# Side-chain swaps in a minibinder against a Caulobacterales CYTH domain-containing protein

The starting design was a 63-residue minibinder that laid two helices and their connecting loop against the target, a CYTH domain-containing protein from Caulobacterales.

Target sequence: MPVKLPKYAHWVAERRFLVDPANMPGLDAAGARRIEDLYIDGGRLRLRAITHLSSGDREFKLAKKYAPDNPLIGPMTNLYLSAEEYEVMSKLSGARIAKLRHKLGAFVVDVFEGALEGLVTAECEATNRMAAMKVEIPAWCVREVTDEMAYTGGELARTQKAPG

Starting binder: GRLSQAEKVEVLESFADFALEIAEARARANGTEPDFSEDDPQPVSLSALSSDAQRLWRRAFND

Predicted complex (target, then binder):
């Protein structure tokens, strides 16, 4: 069955980069969000828990990705969950990653944990490709990996390895 | 529940599709485009889905 794209889905142009943490500005740990993802086996679903480190507040979402084979950002939906709904869904089998997400200027910087420790990525989005190409790339973004499936969250979760 | 993981996944994927339909309907009613960003000002919660969706949720996940 071919994938049907939602009529009103937001198409954003995302650019993704590998980061040299030795040269980046300092990150504000208190402003970080801990993100725990479960890519549920057998479908297109990502279950996400977000912990705001400053307050300890948590949010829970279930997302479906309608174009999962596109390494650029494809359309997705979010369904917001109670903690109890999250707990029930979190028992499903799948591939997991965890990361700390920081906002740094026009970028979000993800510092991966566990098996992916050592991987740091930065992402920026714009409303279209032309605007994305105008974003000034900091020197600490050392390699653009926008088109590489291996650096998508789903593939990182499945492989549990930073690509070489 | 008694459903397999594959059956539970089908139920959950249908809920994501319902959330999409709700967001599109809200956009049409407001004359705007749907907002599916991480900071969505009008999020769709699982508890706000239809009574049929709530019955499927209970069947699939309620002990």

All structures and binding outcomes here came from computational prediction, and none was measured.

On the first helix, L12 rested against target L45, L62 and M89, while E13 and D17 formed salt bridges with target K64. The loop brought E38 to a basic cluster and paired its backbone with target Y80. On the second helix, W57 and F61 covered target V88.

Each design was compared with the parent, the best binder up to that point. Swapped residues always belong to the binder.

## Q5→H/E38→D

Q5 hydrogen-bonded to target D41 and S93, and E38 formed salt bridges with target R46, R48 and K61. Introducing both swaps kept predicted affinity about level, and the parent stayed. H5 lost the bonds to target S93, and the shorter D38 reached only target K61, suggesting that some of these polar contacts were dispensable.

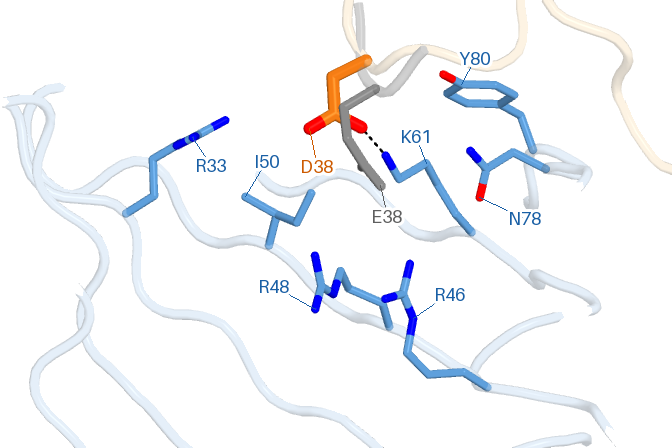
E38→D near target R46, R48 and K61, with the old side chain gray, the new one orange and target residues blue. Only one of the repeated predictions is pictured each time, with dashes for its possible hydrogen bonds; the text counts only contacts that most of the models share.

## E24→I/W57→F

E24 lay against target Y8, and W57 against target E85, V88 and M89. Modeling suggested that the binder retained its affinity. I24 shifted to target P6, while F57 kept all three partners, so a smaller aromatic ring apparently sufficed.

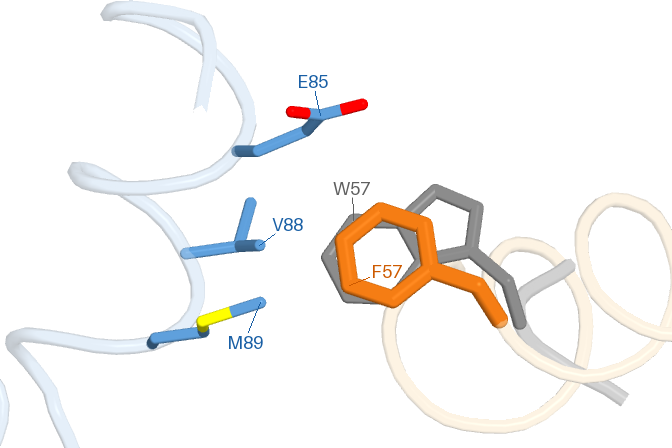
W57→F beside target E85, V88 and M89.

## L20→R/F61→I

L20 nestled among target P6, Y66 and T77, and F61 covered target V88. Predicted binding went down sharply. R20 touched target Y8 and T77, I61 still met V88, and binder L49 lost target L79. Either a charge in a largely nonpolar site or the missing ring could have been responsible.

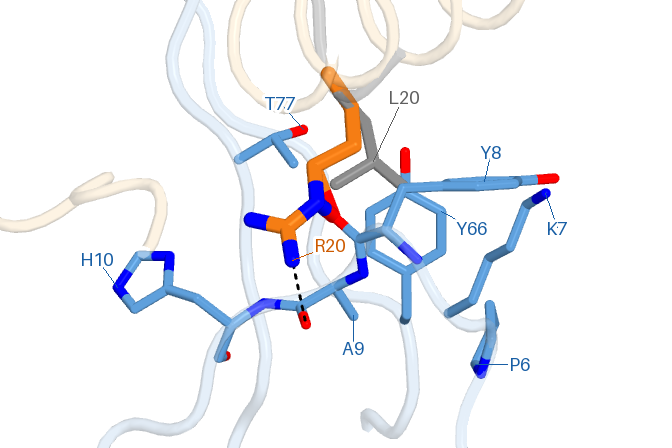
L20→R among target P6, Y8, Y66 and T77.

## E33→P/F36→W

E33 grazed target H10, while F36 contacted target A9 and T77 and made a backbone hydrogen bond to N78. With these swaps, the modeled complex held about as before. W36 added contact with target H10 but lost the hydrogen bond, possibly an even trade.

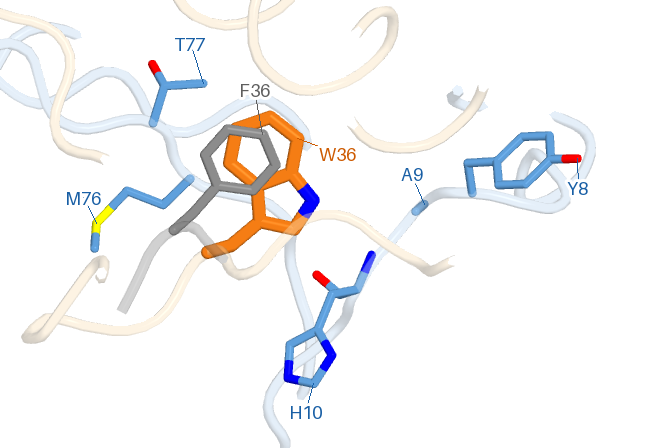
F36→W near target A9, H10 and T77.

## F15→Q/F61→V

F15 only brushed target L79, whereas F61 sat on target V88. In the prediction, this pair appeared to compromise binding severely. Both replacements kept the same neighbors, so the contacts did not explain the drop, although valine offers much less nonpolar surface than phenylalanine.

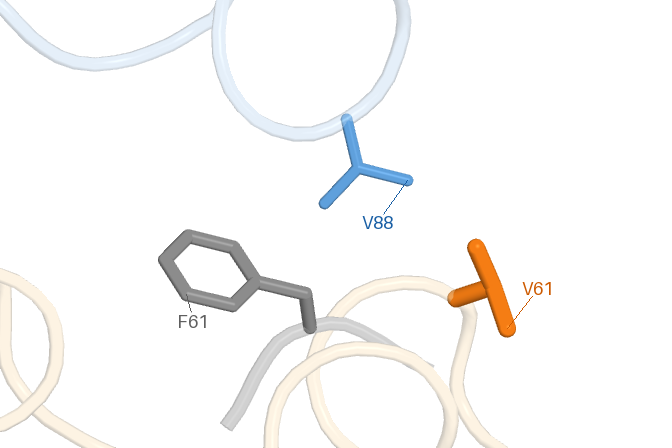
F61→V at target V88, with the old binder laid onto the new pose.

## E13→D/E24→F

E13 bonded to the backbone of target R44, touched L45 and paired with K64; E24 leaned on target Y8. Introducing these swaps left computed affinity about unchanged. F24 moved to target P6, and D13 held only target K64. Preserving that salt bridge may have been enough.

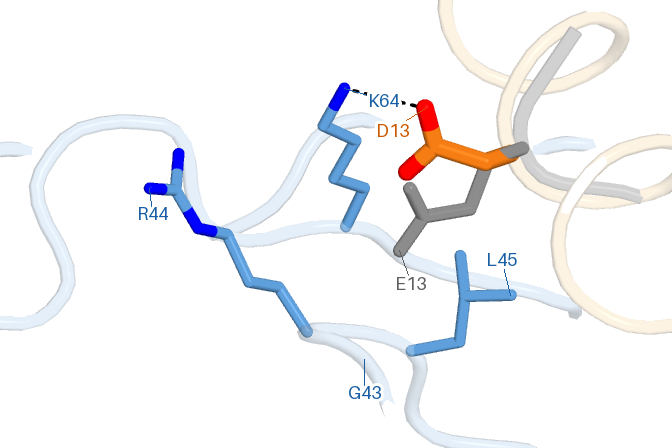
E13→D beside target R44, L45 and K64.

## V9→A/P34→W

V9 skimmed target I40 through G43 and L45, and P34 rested on target Y8. Modeling suggested that the binder lost much of its affinity. W34 met target A9 instead, and binder Q5, F36 and L46 each lost a contact. Such scattered losses hinted that the binder had shifted in its seat.

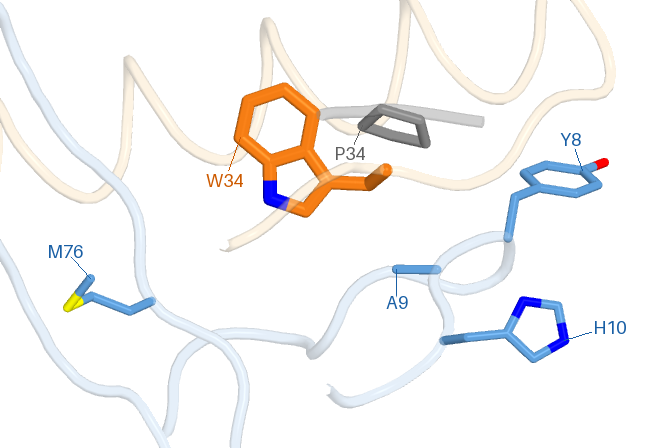
P34→W near target Y8, A9 and H10.

## F36→L/F61→I

F36 engaged target A9, T77 and N78, and F61 lay over target V88. Predicted binding fell steeply. L36 kept only target A9, I61 stayed on V88, and binder L49 again lost target L79. The recurring drop pointed toward a need for the ring at binder position 61, though that swap was never made alone.

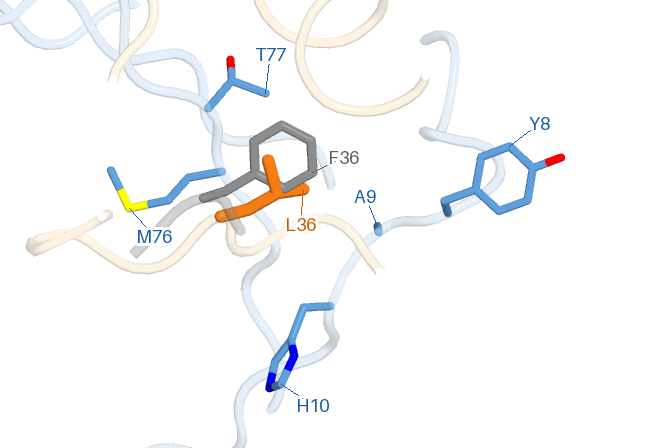
F36→L near target A9, M76 and T77.

## P43→R/N62→L

P43 touched target Y80, while N62 had no stable partner. Owing to these swaps, the modeled complex strengthened, and this design became the parent. R43 kept target Y80 and added a salt bridge to E59, while binder L62 joined the cover over target V88. Either charge pairing or extra nonpolar burial could have helped.

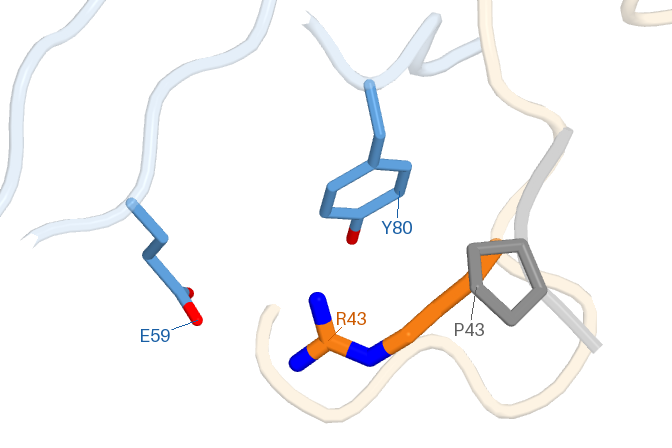
P43→R beside target E59 and Y80.

## E13→W/F61→T

E13 held target R44, L45 and K64, and F61 contacted target V88. These swaps appeared to compromise predicted binding badly. The binder could not be placed reliably, so no new contacts could be read. Removing a salt bridge and an aromatic ring together plausibly loosened both helices.

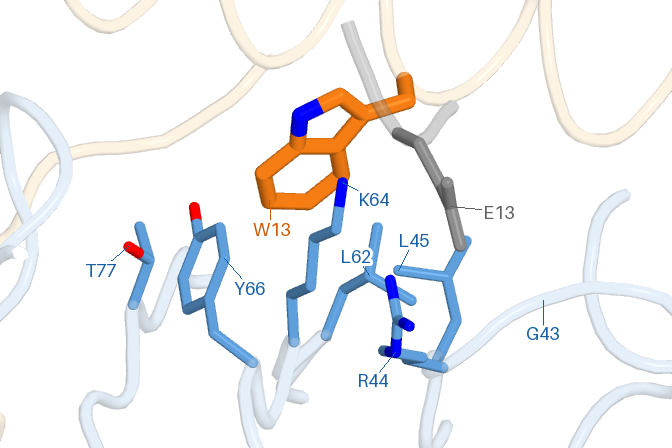
E13→W with target R44, L45 and K64.

## F15→L/R43→P

F15 lightly touched target L79, and R43 engaged target E59 and Y80. Introducing the pair preserved predicted affinity, and the parent kept R43. L15 remained peripheral, and P43 gave up the salt bridge. This suggested that N62→L had supplied much of the earlier gain, unless L15 masked a loss.

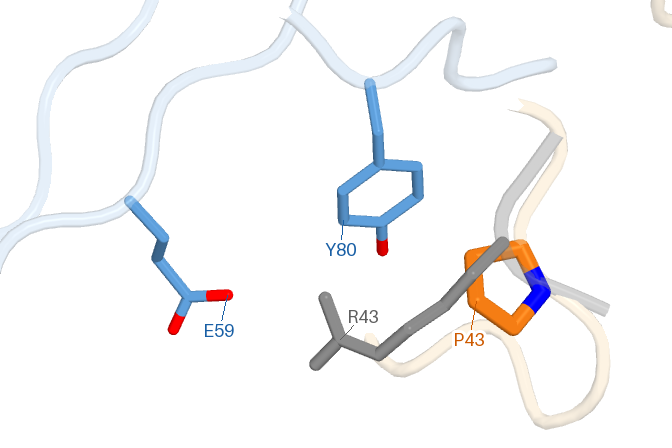
R43→P beside target E59 and Y80.

## L20→M/E24→I

L20 contacted target P6, Y66 and T77; in this parent, E24 touched target Y8 and bonded to the K7 and Y8 backbone. Modeling suggested that the binder gained affinity, and both swaps were carried forward. M20 kept the same partners, I24 lay on target Y8, and binder D40 gained a hydrogen bond to target Y80. Flexible methionine and nonpolar isoleucine may have fitted this ring-rich patch better, but neither could be credited alone.

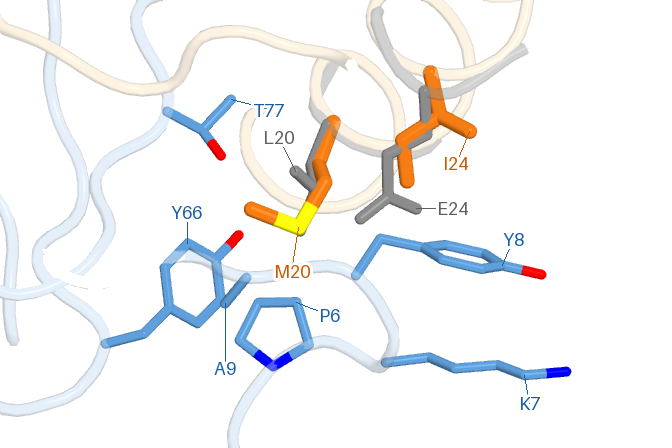
L20→M/E24→I against target P6, Y8, Y66 and T77.

## A16→G/E38→D

A16 touched target K64, and E38 paired with target R46, R48 and K61. Predicted binding stayed put. G16 made backbone hydrogen bonds to target Y66 and T77, while D38 kept all three salt bridges and added contact with target M76. Charge seemed to matter more than length there.

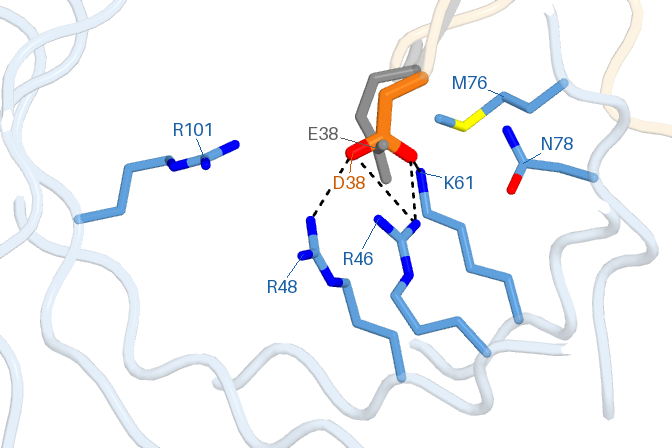
E38→D among target R46, R48, K61 and M76.

## E33→R/E38→D

E33 hardly reached target H10, while E38 occupied the basic cluster. The pair appeared neutral in the prediction. R33 settled against target H10, and D38 again held the three salt bridges. Tolerance of a charge reversal suggested that binder position 33 contributed little.

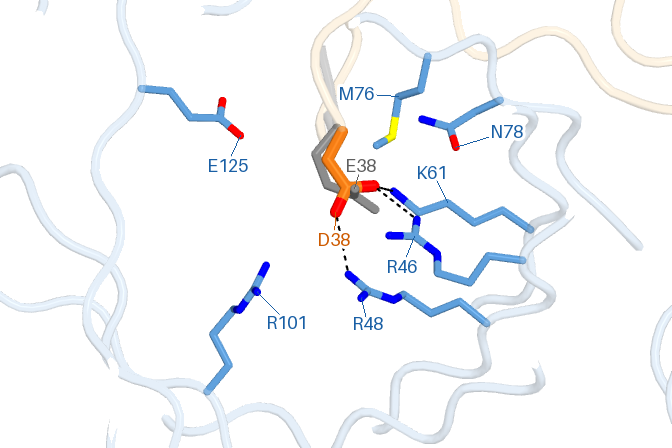
E38→D near target R46, R48, K61 and N78.

## V9→T/D40→Q

V9 sat lightly by target I40 and L45, and D40 hydrogen-bonded to target N78 and Y80. Owing to these swaps, the predicted complex weakened. T9 sat much as valine had, but Q40 lost both bonds. Those losses, or a hydroxyl beside nonpolar target residues, could explain the decline.

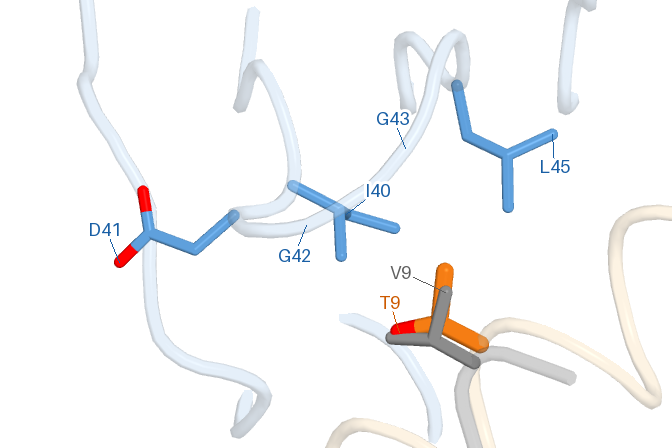
V9→T beside target I40, D41 and L45.

## V9→A/I24→L

V9 bordered target I40 through G43, and I24 rested on target Y8. Introducing these swaps lowered predicted affinity. A9 no longer reached target G42 or G43, L24 moved to target P6, and binder Q5, L12 and M20 each lost a contact. Valine may have steadied the helix despite its light touch, though it never changed alone.

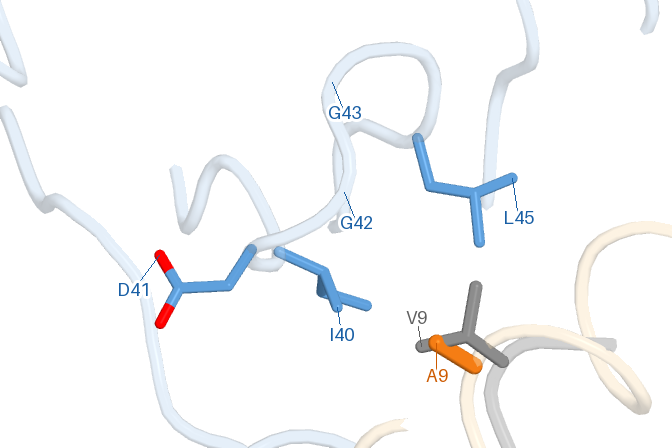
V9→A beside target I40, G42, G43 and L45.

## F15→M/E38→G

F15 grazed target L79, and E38 bridged target R46, R48 and K61. Modeling suggested that the binder lost affinity. M15 pressed closer to target L79, but G38 made only a backbone bond to target Y80, and binder D40 lost its hydrogen bonds. Unlike aspartate, glycine left the basic cluster without a partner, the likelier cause.

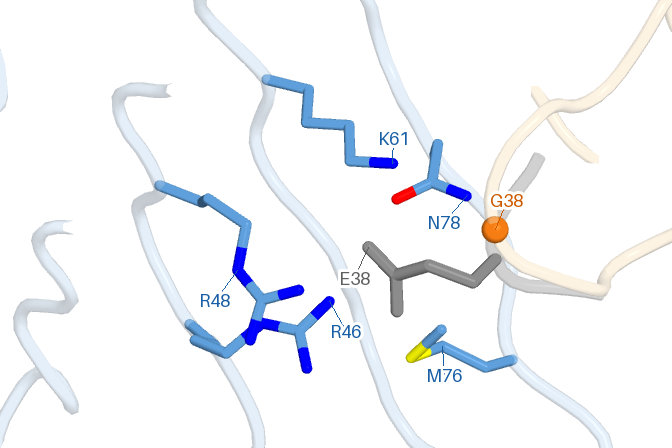
E38→G near target R46, R48 and K61.

## M20→L/W57→K

M20 touched target P6, Y66 and T77, and W57 spanned target E85, V88 and M89. Computed binding went far down. L20 traded target P6 for L5, and K57 found no lasting contact, although binder R58 paired with target E85. Since leucine had served in earlier parents, losing the aromatic cover probably did most of the harm.

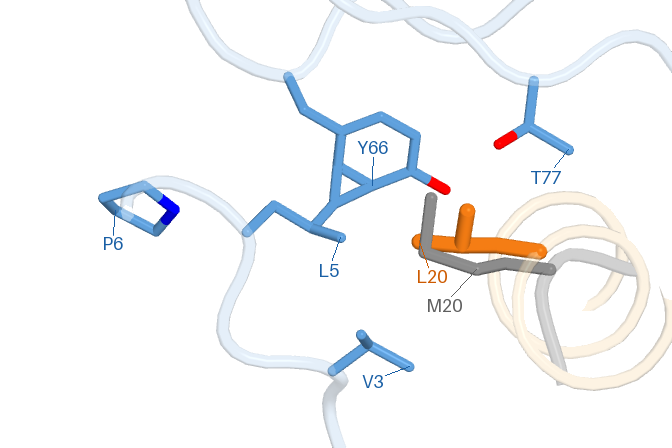
M20→L among target L5, P6, Y66 and T77.

## E13→P/A19→S

E13 engaged target R44, L45 and K64, while A19 skirted target T77 through L79. These swaps appeared to compromise predicted binding greatly. P13 retained only target L45, S19 met L79, and binder E38 and D40 lost hydrogen bonds. Proline removed a salt bridge and, lacking a backbone NH, may also have distorted the helix.

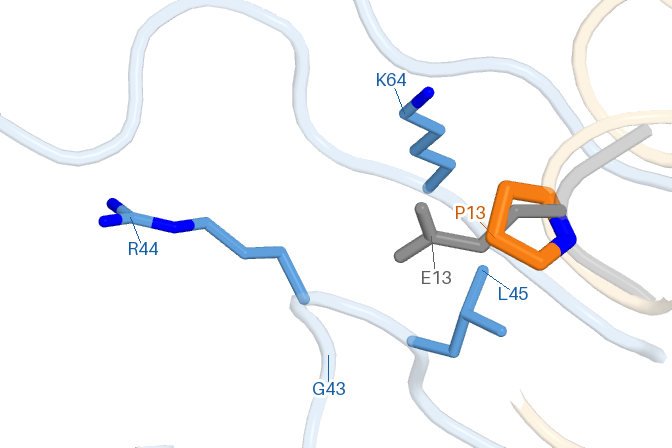
E13→P beside target R44, L45 and K64.

## What this target wants from a binder

The best design carried L20→M/E24→I/P43→R/N62→L. It was predicted to bind better than the start, with a confidently modeled interface.

Final binder: GRLSQAEKVEVLESFADFAMEIAIARARANGTEPDFSEDDPQRVSLSALSSDAQRLWRRAFLD

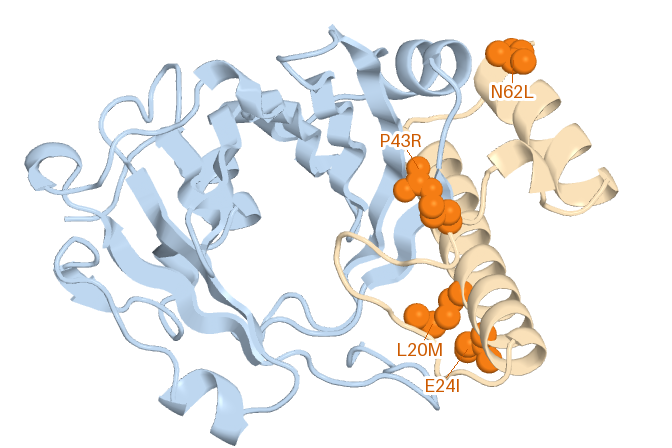
The final complex, with the target pale blue, the binder pale orange and side chains that differ from the start as orange spheres.

The predictions favored nonpolar cover from both helices. On the first, that meant V9 and L12 near target L45, with M20 and I24 against target P6, Y66 and Y8. On the second, it meant aromatic rings at binder positions 57 and 61 and leucine at 62, all around target V88.

They also favored acidic side chains facing the target's positive charges: binder positions 13 and 17 toward K64, and 38 toward R46, R48 and K61. Either acid served at 13 and 38. In the loop, the favored design kept D40 bonded to target N78 and Y80, and the backbone of binder V44 and L46 paired with target Y80.

The predictions disfavored replacing the rings at binder positions 57 or 61 with nonaromatic residues, making 9 smaller or polar, placing arginine at 20, and removing the acids at 13, 38 or 40. Because the swaps came in pairs, each of these single-position preferences remains an inference.